This lecture follows a small designed protein, the binder, as it was altered piece by piece against one target: a deazaflavin-dependent oxidoreductase of the nitroreductase family, from Actinomycetes. The sequence below may be only one domain of it.

Target sequence: MSNEDHRKQELQTIARYEATNGAHAGDGWLEGLPLVILTTVGRKSGEPRKVVLVRCVHDGVYAVVGSGPDPIGGTPKHSQWYLNIVNDPNVTLRDQDTIYDAVARTASPEEKAEWWPRVCAVWPDYESYQANTTKNIPVVLIEPKLPGRPAEPANEPATP

Every structure and every outcome here was computed from modelled complexes; nothing was measured, and whether any of these designs really binds is unknown.

The site on the target combines helices, strand edges and loops. Trp29, in a loop, offers a broad aromatic surface. Around it lie nonpolar residues such as Leu30, Val52, Val54 and Ile72, the aromatics Trp123, Tyr126 and Tyr129, and polar or charged groups including Gln9, Glu10 and Asp125.

The binder has 64 residues folded into three helices.

Starting binder: QNFSEKEMVRIFKRAMRAFIKKGLGKDDVERHTDEWLRENGLDGNPELREYFIENLYEILYIFR

Computed backbone of the complex, before any changes:
């Protein structure tokens, strides 16, 4: 599968997420995963860039994990969305039908120690990703600036 | 042997965790899929193989 084919799959997942307000972002092995759409400011283009991520939420603070884009067993590097938030921490986070304007920041080592068990309860394979890289995988905390606002109504039914 | 979608999901999730634990790269997905399926007595099913390959590529790139 080429990088172009993978990008097509990612765009399809985003489209399903937006059409259903997150109720039906994927099927098969994706079913039931708590997904968000994070919109960052592209550090080179200045344009909005969307990514779908597994999220963890605790006491109104969201966490996402910058485990990629390392090829499994490859040379460590950071995800483009992570580099974007390091450059400009202002993000939009969409959790199902709710949109937040938020600030993203990298968890301190102490904060990561607290959050790591929580993110792994949602996606246990983060432990394996960390074991297979020399990169210190960042946990990114996303703090809403204001109460969330509703997304537009879904175009497709979430369930019959 | 024909597998339902739910059976393929369950089989895939078992393999997925093994591949992630091993730290396999994208260039090895097909070879290691074939090895894993053979080792588990699940080789010879093209639909299951295609399901593995497509979804392993998705995991390698999405959510990261």
């Amino acid at each position: 599968m080429s990088n172009e084919d993978h990008r097509k799959q990612e765009l399809q997942t985003i489209a399903r997420y937006e059409a259903t307000n997150g109720a039906h972002a994927g099927d098969g092995w994706l079913e039931g995963l708590p997904l968000v759409i994070l919109t960052t400011v592209g550090r080179k283009s200045g344009e909005p860039r969307k990514v779908v991520l597994v999220r963890c939420v605790h006491d109104g603070v969201y966490a996402v994990v910058g485990s990629g884009p390392d090829p499994i067993g490859g040379t460590p590097k950071h995800s483009q969305w992570y580099l974007n938030i390091v450059n400009d921490p202002n993000v939009t986070l969409r959790d199902q039908d709710t949109i937040y304007d938020a600030v993203a920041r990298t968890a301190s080592p102490e904060e990561k120690a607290e959050w790591w068990p929580r993110v792994c309860a949602v996606w246990p394979d983060y432990e394996s990703y960390q074991a297979n890289t020399t990169k210190n995988i960042p946990v990114v905390l996303i703090e809403p600036k204001l109460p969330g606002r509703p997304a537009e109504p879904a175009n497709e039914p979430a369930t019959p | 042997q024909n597998f339902s979608e739910k059976e393929m999901v369950r089989i895939f999730k078992r393999a997925m965790r093994a591949f992630i634990k091993k730290g396999l790269g994208k260039d090895d997905v097909e070879r290691h899929t074939d090895e894993w399926l053979r080792e588990n007595g699940l080789d010879g099913n093209p639909e299951l193989r295609e399901y593995f390959i497509e979804n392993l590529y998705e995991i390698l790139y999405i959510f990261r």

In the starting model, Val9, Phe12, Lys13 and Met16 of helix 1 lay against the target's Trp29, and Arg17 formed a salt bridge with Asp125. Helix 3 brought Asn55, Glu58, Ile59 and Phe63 to the same tryptophan, and the C-terminal Arg64 reached the loop around Gly68. Each step below was compared with the reference, meaning the best design so far.

The first step was K21R + F63M. Lys21, in helix 1, made a backbone hydrogen bond to the target's Asn132, while Phe63, near the end of helix 3, packed against Trp29, Leu30, Val52 and Val54. Predicted affinity stayed about level, and the reference was kept. The model did not place the new complex confidently, so its contacts can't be read. Both substitutions were conservative, one keeping positive charge and the other a nonpolar side chain, which may be why little changed.

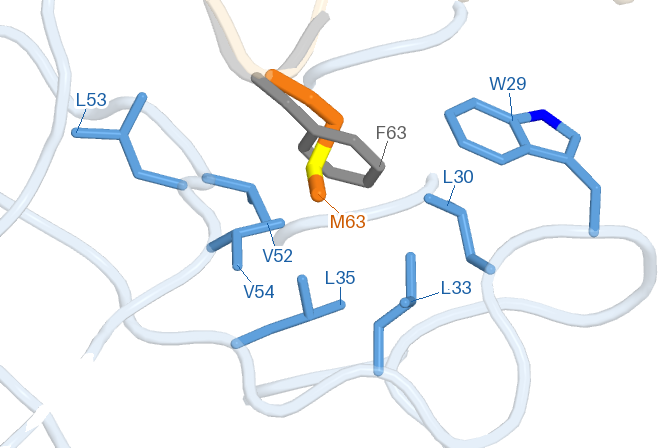
F63M beside the target's Trp29, Leu30, Val52 and Val54, with the old side chain in gray, the new one in orange and target residues in blue. The close-ups each come from a single predicted structure, whose polar contacts are dashed; only those that persist from model to model count as bonds in the text.

Next came N55L, alone. Asn55, in helix 3, both hydrogen-bonded to and packed against the target's Trp29. The variant was a poorer predicted binder, so Asn55 remained. No reliable pose emerged, but leucine cannot hydrogen-bond through its side chain, and that loss probably counted.

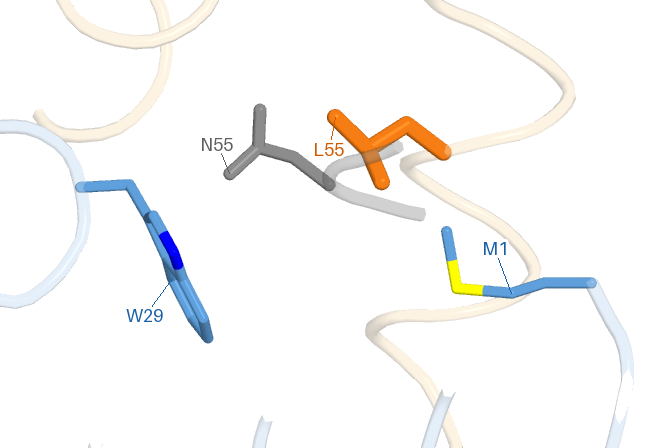
N55L beside the target's Met1 and Trp29.

The third step, V9Y + K13Y, placed two tyrosines on helix 1. Val9 had packed on the target's Gly28 and Trp29, and Lys13 on Trp29. The pair scored below the reference, which stood. The interface could not be modelled with confidence; two bulky rings may have been too much for this face, though the step can't say which one mattered.

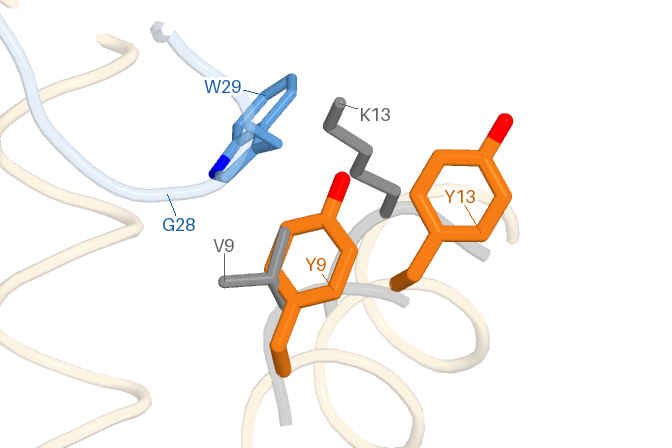
V9Y and K13Y beside the target's Gly28 and Trp29.

K13V + N55M followed. Both old residues touched the target's Trp29, Lys13 by packing and Asn55 by packing plus a hydrogen bond. Predicted affinity decreased and the reference was unchanged. Again the pose was uncertain. Methionine, like leucine, lacks asparagine's polar amide, which fits the earlier result at position 55, but Val13 may have contributed.

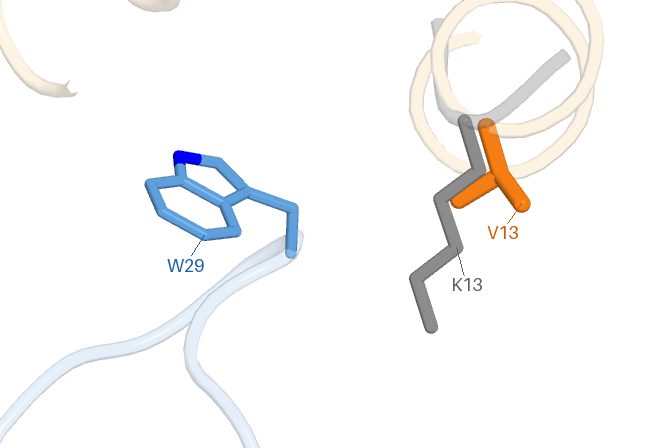
K13V, laid onto the earlier design's pose, beside the target's Trp29.

The fifth step was I20V + Y61H. Ile20, in helix 1, packed on the target's Asp125 and Tyr129 and made a backbone hydrogen bond to Asn132; Tyr61, in helix 3, packed on His6. Together the substitutions were expected to reduce affinity, and neither was kept. With no dependable pose, one can only suggest that valine's smaller side chain filled less space, or that histidine suited its neighbors less well than tyrosine.

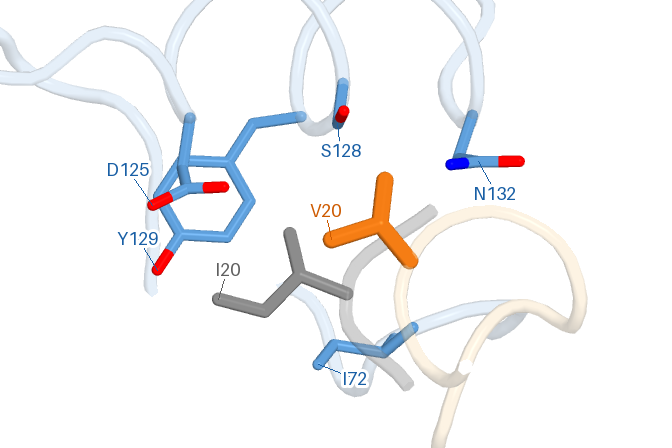
I20V, laid onto the earlier design's pose, beside the target's Ile72, Asp125, Ser128, Tyr129 and Asn132.

L24M altered a loop residue that made only marginal contact with the target's Ile72. It scored level with the reference, which stayed in place. Met24 settled into no lasting contact, while Glu58 picked up packing on Gln9. Swapping one nonpolar side chain for another at the edge of the interface plausibly had little to act on.

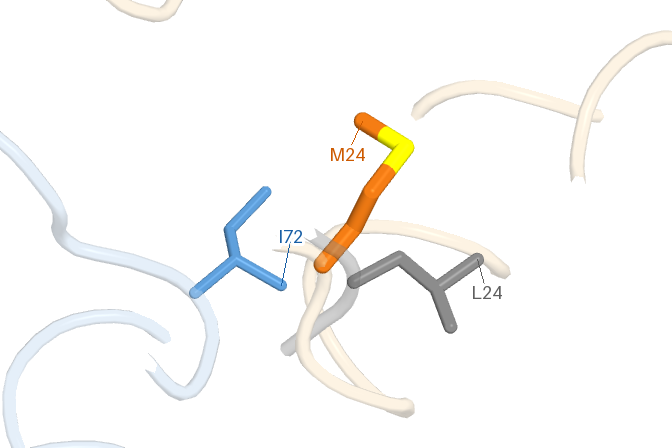
L24M beside the target's Ile72.

E58Q + I59H changed neighbors in helix 3, both of which packed on the target's Trp29. Predicted affinity was essentially unmoved, so the reference held. Gln58 now packed on Gln9 and Leu30, while His59 touched Trp29, Trp123 and Tyr129 and hydrogen-bonded to Tyr129. Met16 lost its contact with Trp123, and Lys21 its backbone hydrogen bond to Asn132, so gains and losses may have cancelled.

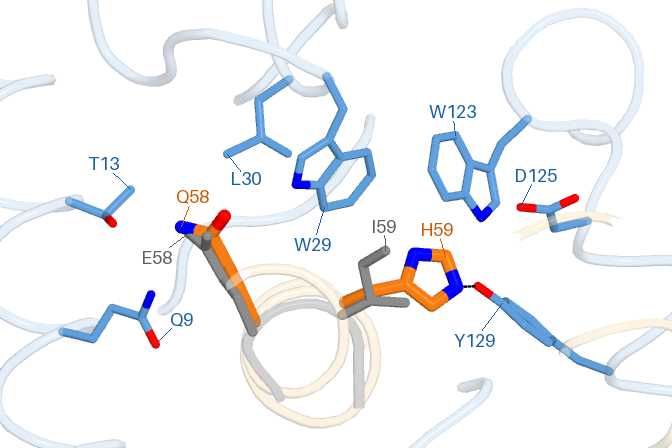
E58Q and I59H beside the target's Gln9, Trp29, Leu30, Trp123 and Tyr129.

In K22F + N55L, Lys22 of helix 1 had barely met the target's Asn132, whereas Asn55 had its familiar packing and hydrogen bond with Trp29. The double variant was a poorer predicted binder, and the reference remained. The pose was unreliable, but N55L had already lowered the prediction alone, so it is a likely contributor; the effect of Phe22 stays unknown.

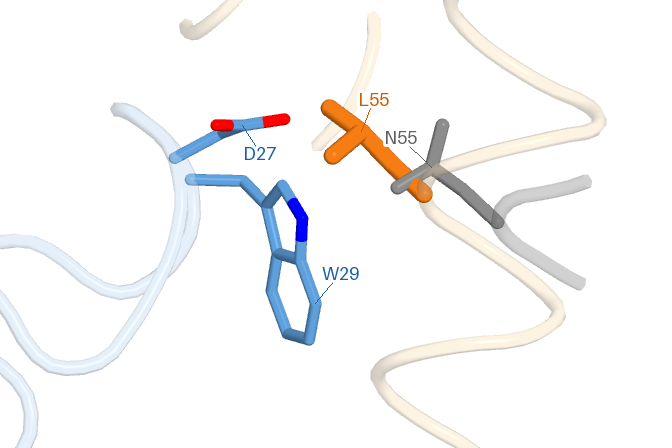
N55L beside the target's Asp27 and Trp29.

Y61I was tried by itself. Tyr61 packed on the target's His6. This substitution is expected to enhance affinity, and the reference now carried Ile61. The isoleucine packed on Gln9 and Glu10 instead. Elsewhere, Ile20 reached Ile72, Glu54 gained a backbone hydrogen bond to Gln9, and Glu58 packed on Leu30, while Lys13 lost Trp29. A smaller, nonpolar side chain may simply have fitted better here than a large ring.

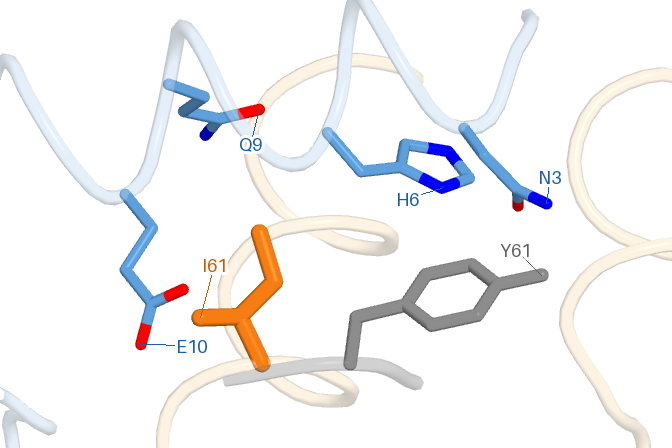
Y61I beside the target's Asn3, His6, Gln9 and Glu10.

F63L + R64I came next, at the C-terminal end. In the new reference, Phe63 packed among the target's Trp29, Val54, Pro71, Trp123, Tyr126 and Tyr129, and its backbone bonded to Ser67. Arg64 formed a salt bridge with Glu10 and backbone hydrogen bonds to Ser67, Gly68, Ser79 and Trp81. The pair scored far below the reference, which was retained. No trustworthy pose resulted. Isoleucine cannot supply arginine's charge opposite Glu10, and leucine lacks phenylalanine's ring; either loss could matter.

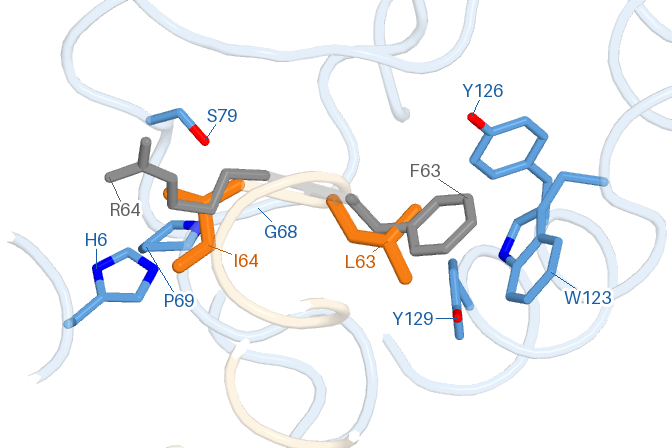
F63L and R64I beside the target's His6, Gly68, Ser79, Trp123, Tyr126 and Tyr129.

N55S returned to the residue that packed on, and hydrogen-bonded to, the target's Trp29. Predicted affinity increased, and Ser55 joined the reference. Serine kept the packing but not the hydrogen bond. Tyr51 now bonded to the backbone of Trp29, Glu58 hydrogen-bonded to Trp29, and Ile62 packed on Leu35. A small polar residue perhaps left room for these neighbors.

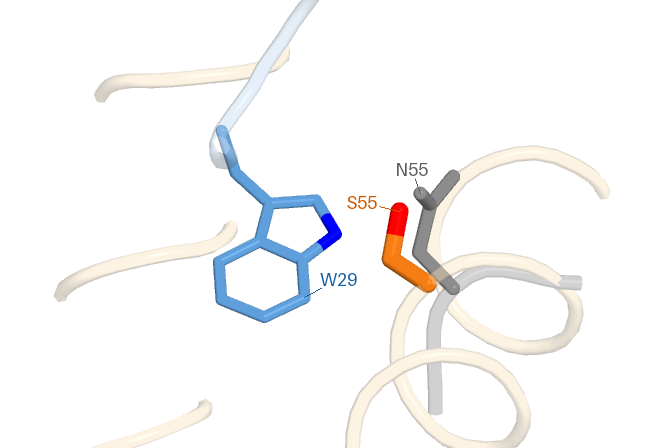
N55S beside the target's Trp29.

G25F + Y57F paired a loop with helix 3. Gly25 only grazed the target's Asp70 and Gly73; Tyr57 packed on Met1. The result was a poorer predicted binder, and the reference stood. Yet Phe25 packed on Gly73, and Phe57 on both Met1 and His6. Phe63 lost its backbone hydrogen bond with Gly68, but the contacts do not clearly explain the drop.

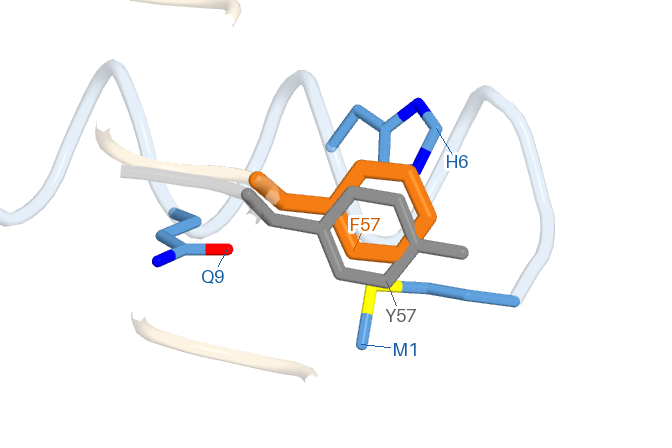
Y57F beside the target's Met1, His6 and Gln9.

G23L + K26R changed a loop glycine with slight contact to the target's Ile72, Gly73 and Asn132, and a helix 2 lysine that packed on Asp70 and made a backbone hydrogen bond to it. Predicted affinity fell greatly, and both changes were dropped. No firm pose was available. Since arginine keeps the positive charge, the added bulk at position 23 is a suspect, but an unproven one.

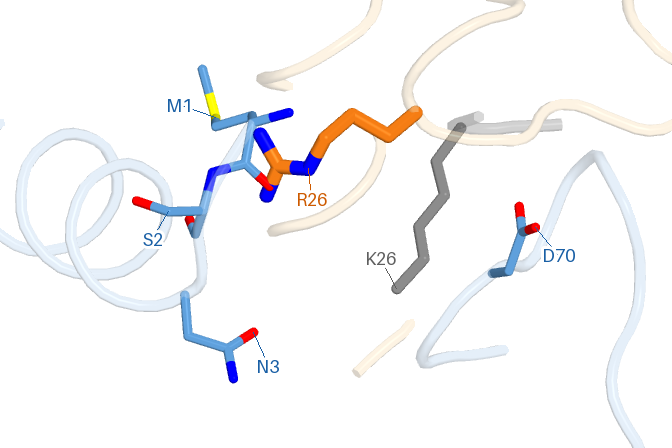
K26R, laid onto the earlier design's pose, beside the target's Met1, Ser2, Asn3 and Asp70.

Y51W + F63L touched two aromatic residues of helix 3. Tyr51's side chain hydrogen-bonded to the backbone of the target's Trp29; Phe63 packed on Val54, Pro71, Trp123, Tyr126 and Tyr129, with backbone bonds to Ser67 and Gly68. The variant scored far below the reference, which was kept. Trp51 held no steady contact, and Leu63 lost Pro71 and the Gly68 bond. Losing the tyrosine's hydrogen bond and the phenylalanine's ring may both have hurt.

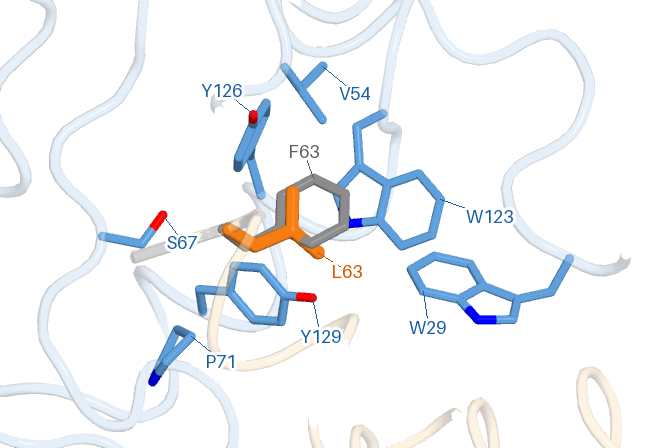
F63L beside the target's Trp29, Val54, Ser67, Pro71, Trp123, Tyr126 and Tyr129.

E54K stood alone. Glu54, in helix 3, met the target's Gln9 through a backbone hydrogen bond. Predicted affinity was practically the same, so glutamate stayed for now. Lys54 only skimmed Gln9, while Tyr57 gained a hydrogen bond to the backbone of Met1. The side chain at 54 had no listed role of its own, which may explain the tolerance of a reversed charge.

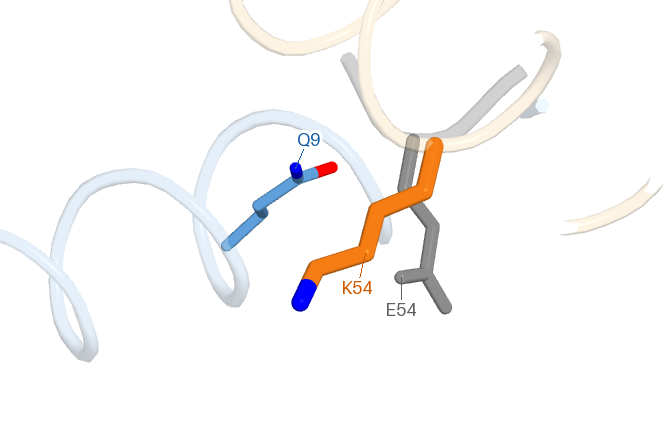
E54K beside the target's Gln9.

I59H + I61M reworked one stretch of helix 3. Ile59 packed on the target's Trp29 and Ile72, and Ile61 on Gln9 and Glu10. The pair was a better predicted binder and became the reference. His59 kept both contacts and added a hydrogen bond to Tyr129; Met61 packed on Glu10 and Thr13. Histidine's ability to pack and hydrogen-bond may have helped, but the credit can't be divided.

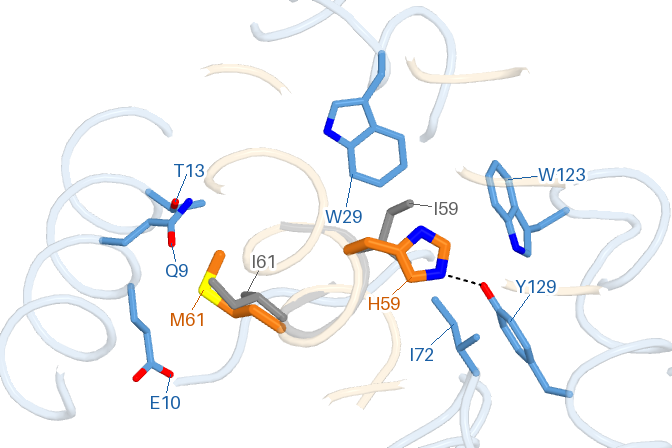
I59H and I61M beside the target's Glu10, Thr13, Trp29, Ile72 and Tyr129.

M16Q + E54K joined helix 1 to helix 3. Met16 packed on the target's Trp29 and Trp123, and Glu54 again made its backbone hydrogen bond to Gln9. The combination scored above the reference and replaced it. Gln16 still packed on Trp29 but left Trp123; Lys54 kept the backbone bond, and Phe63 gained Ile72. Because E54K alone had earlier made little difference, M16Q may have contributed more, though the surrounding design had since changed.

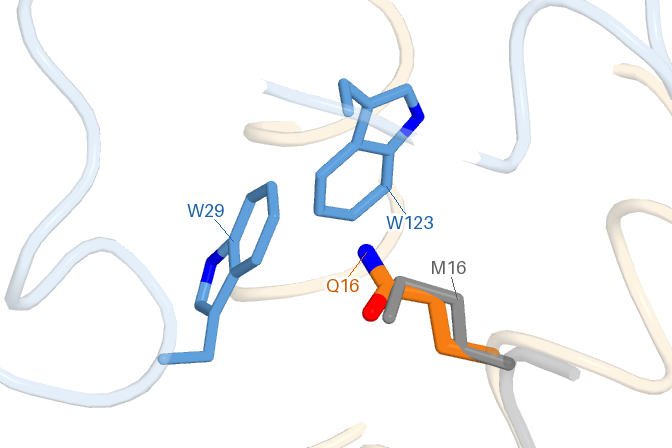
M16Q beside the target's Trp29 and Trp123.

I20L + E58S followed. Ile20 packed on the target's Asp125 and Tyr129, with a backbone hydrogen bond to Asn132; Glu58 packed on and hydrogen-bonded to Trp29. Predicted affinity decreased, and the reference was unchanged. Leu20 actually touched more residues, adding Ile72 and Ser128. Ser58 hydrogen-bonded to Gln9 rather than Trp29, a possible cost of the shorter side chain, but the contacts leave the result only partly explained.

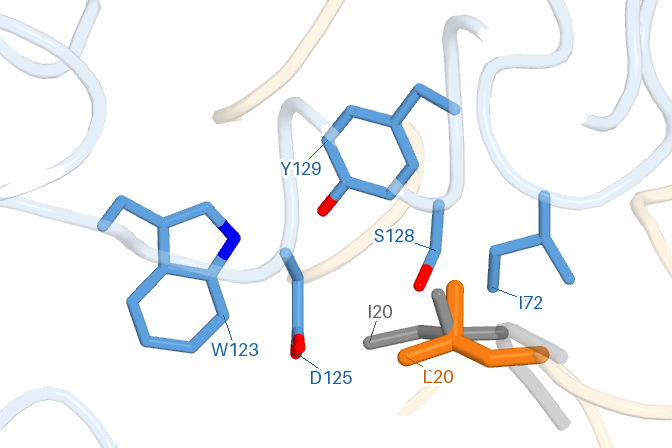
I20L beside the target's Ile72, Trp123, Asp125, Ser128 and Tyr129.

The last step was E5L + L60K. Glu5, in helix 1, barely met the target's Gly28, while Leu60, in helix 3, packed on Ile72. The pair was a far poorer predicted binder, and neither substitution was kept. The pose was not dependable. Lysine would put a charge where leucine had met a nonpolar residue, a plausible penalty, but Leu5 cannot be cleared.

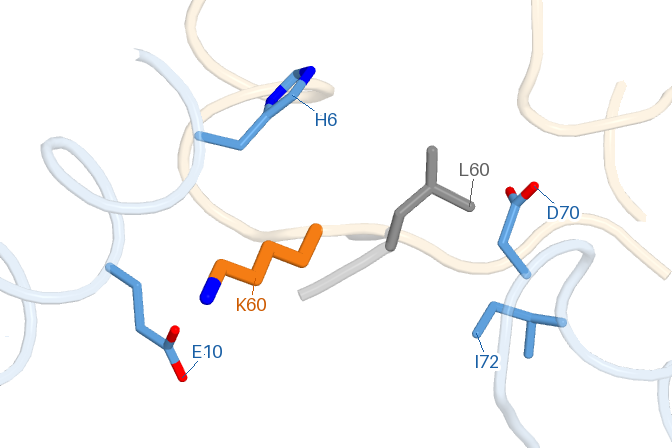
L60K, laid onto the earlier design's pose, beside the target's His6, Glu10, Asp70 and Ile72.

The best design was therefore the one from the M16Q + E54K step. It differs from the start by M16Q, E54K, N55S, I59H and Y61M, and its predicted affinity is far better.

Final binder: QNFSEKEMVRIFKRAQRAFIKKGLGKDDVERHTDEWLRENGLDGNPELREYFIKSLYEHLMIFR

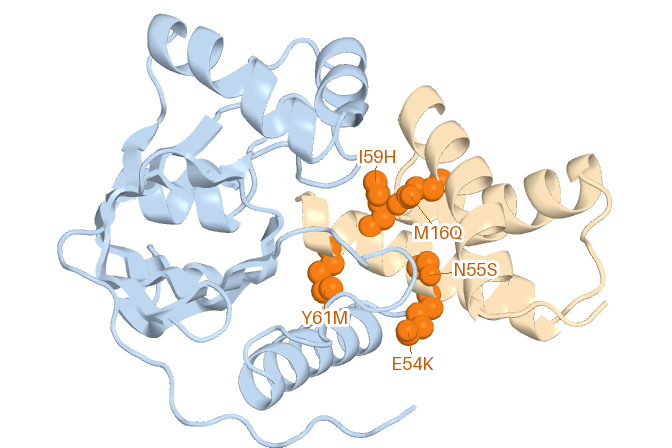
The whole final complex, with the target in pale blue, the binder in pale orange and the side chains that differ from the start as orange spheres.

What does this target want from a binder? The predictions favor a helix 3 that covers Trp29 and a C-terminal end that sits among Val54, Trp123, Tyr126 and Tyr129. At 55 they favor a small polar residue: serine improved on asparagine, while leucine did worse alone, and leucine and methionine did worse in pairs. At 61 they favor a nonpolar side chain without a ring, with isoleucine better than tyrosine on its own and methionine part of a later gain. Histidine at 59 can pack on Trp29 and hydrogen-bond to Tyr129, though it was level in one pair and better in another.

Phenylalanine at 63 looks worth keeping. Both pairs containing leucine there fell far, although methionine was tolerated in an early pair. Arg64, opposite Glu10, and Leu60, against Ile72, also look worth keeping, as does Ile20, but each was tested only alongside other changes. Glutamine at 16 is promising on the same terms, and position 54 seems permissive.

The predictions advise against large nonpolar side chains at 55. More tentatively, they caution against tyrosines at 9 and 13, added bulk at loop glycines 23 and 25, and a charge at 60. Single substitutions at these positions would be the clearest way to settle those doubts.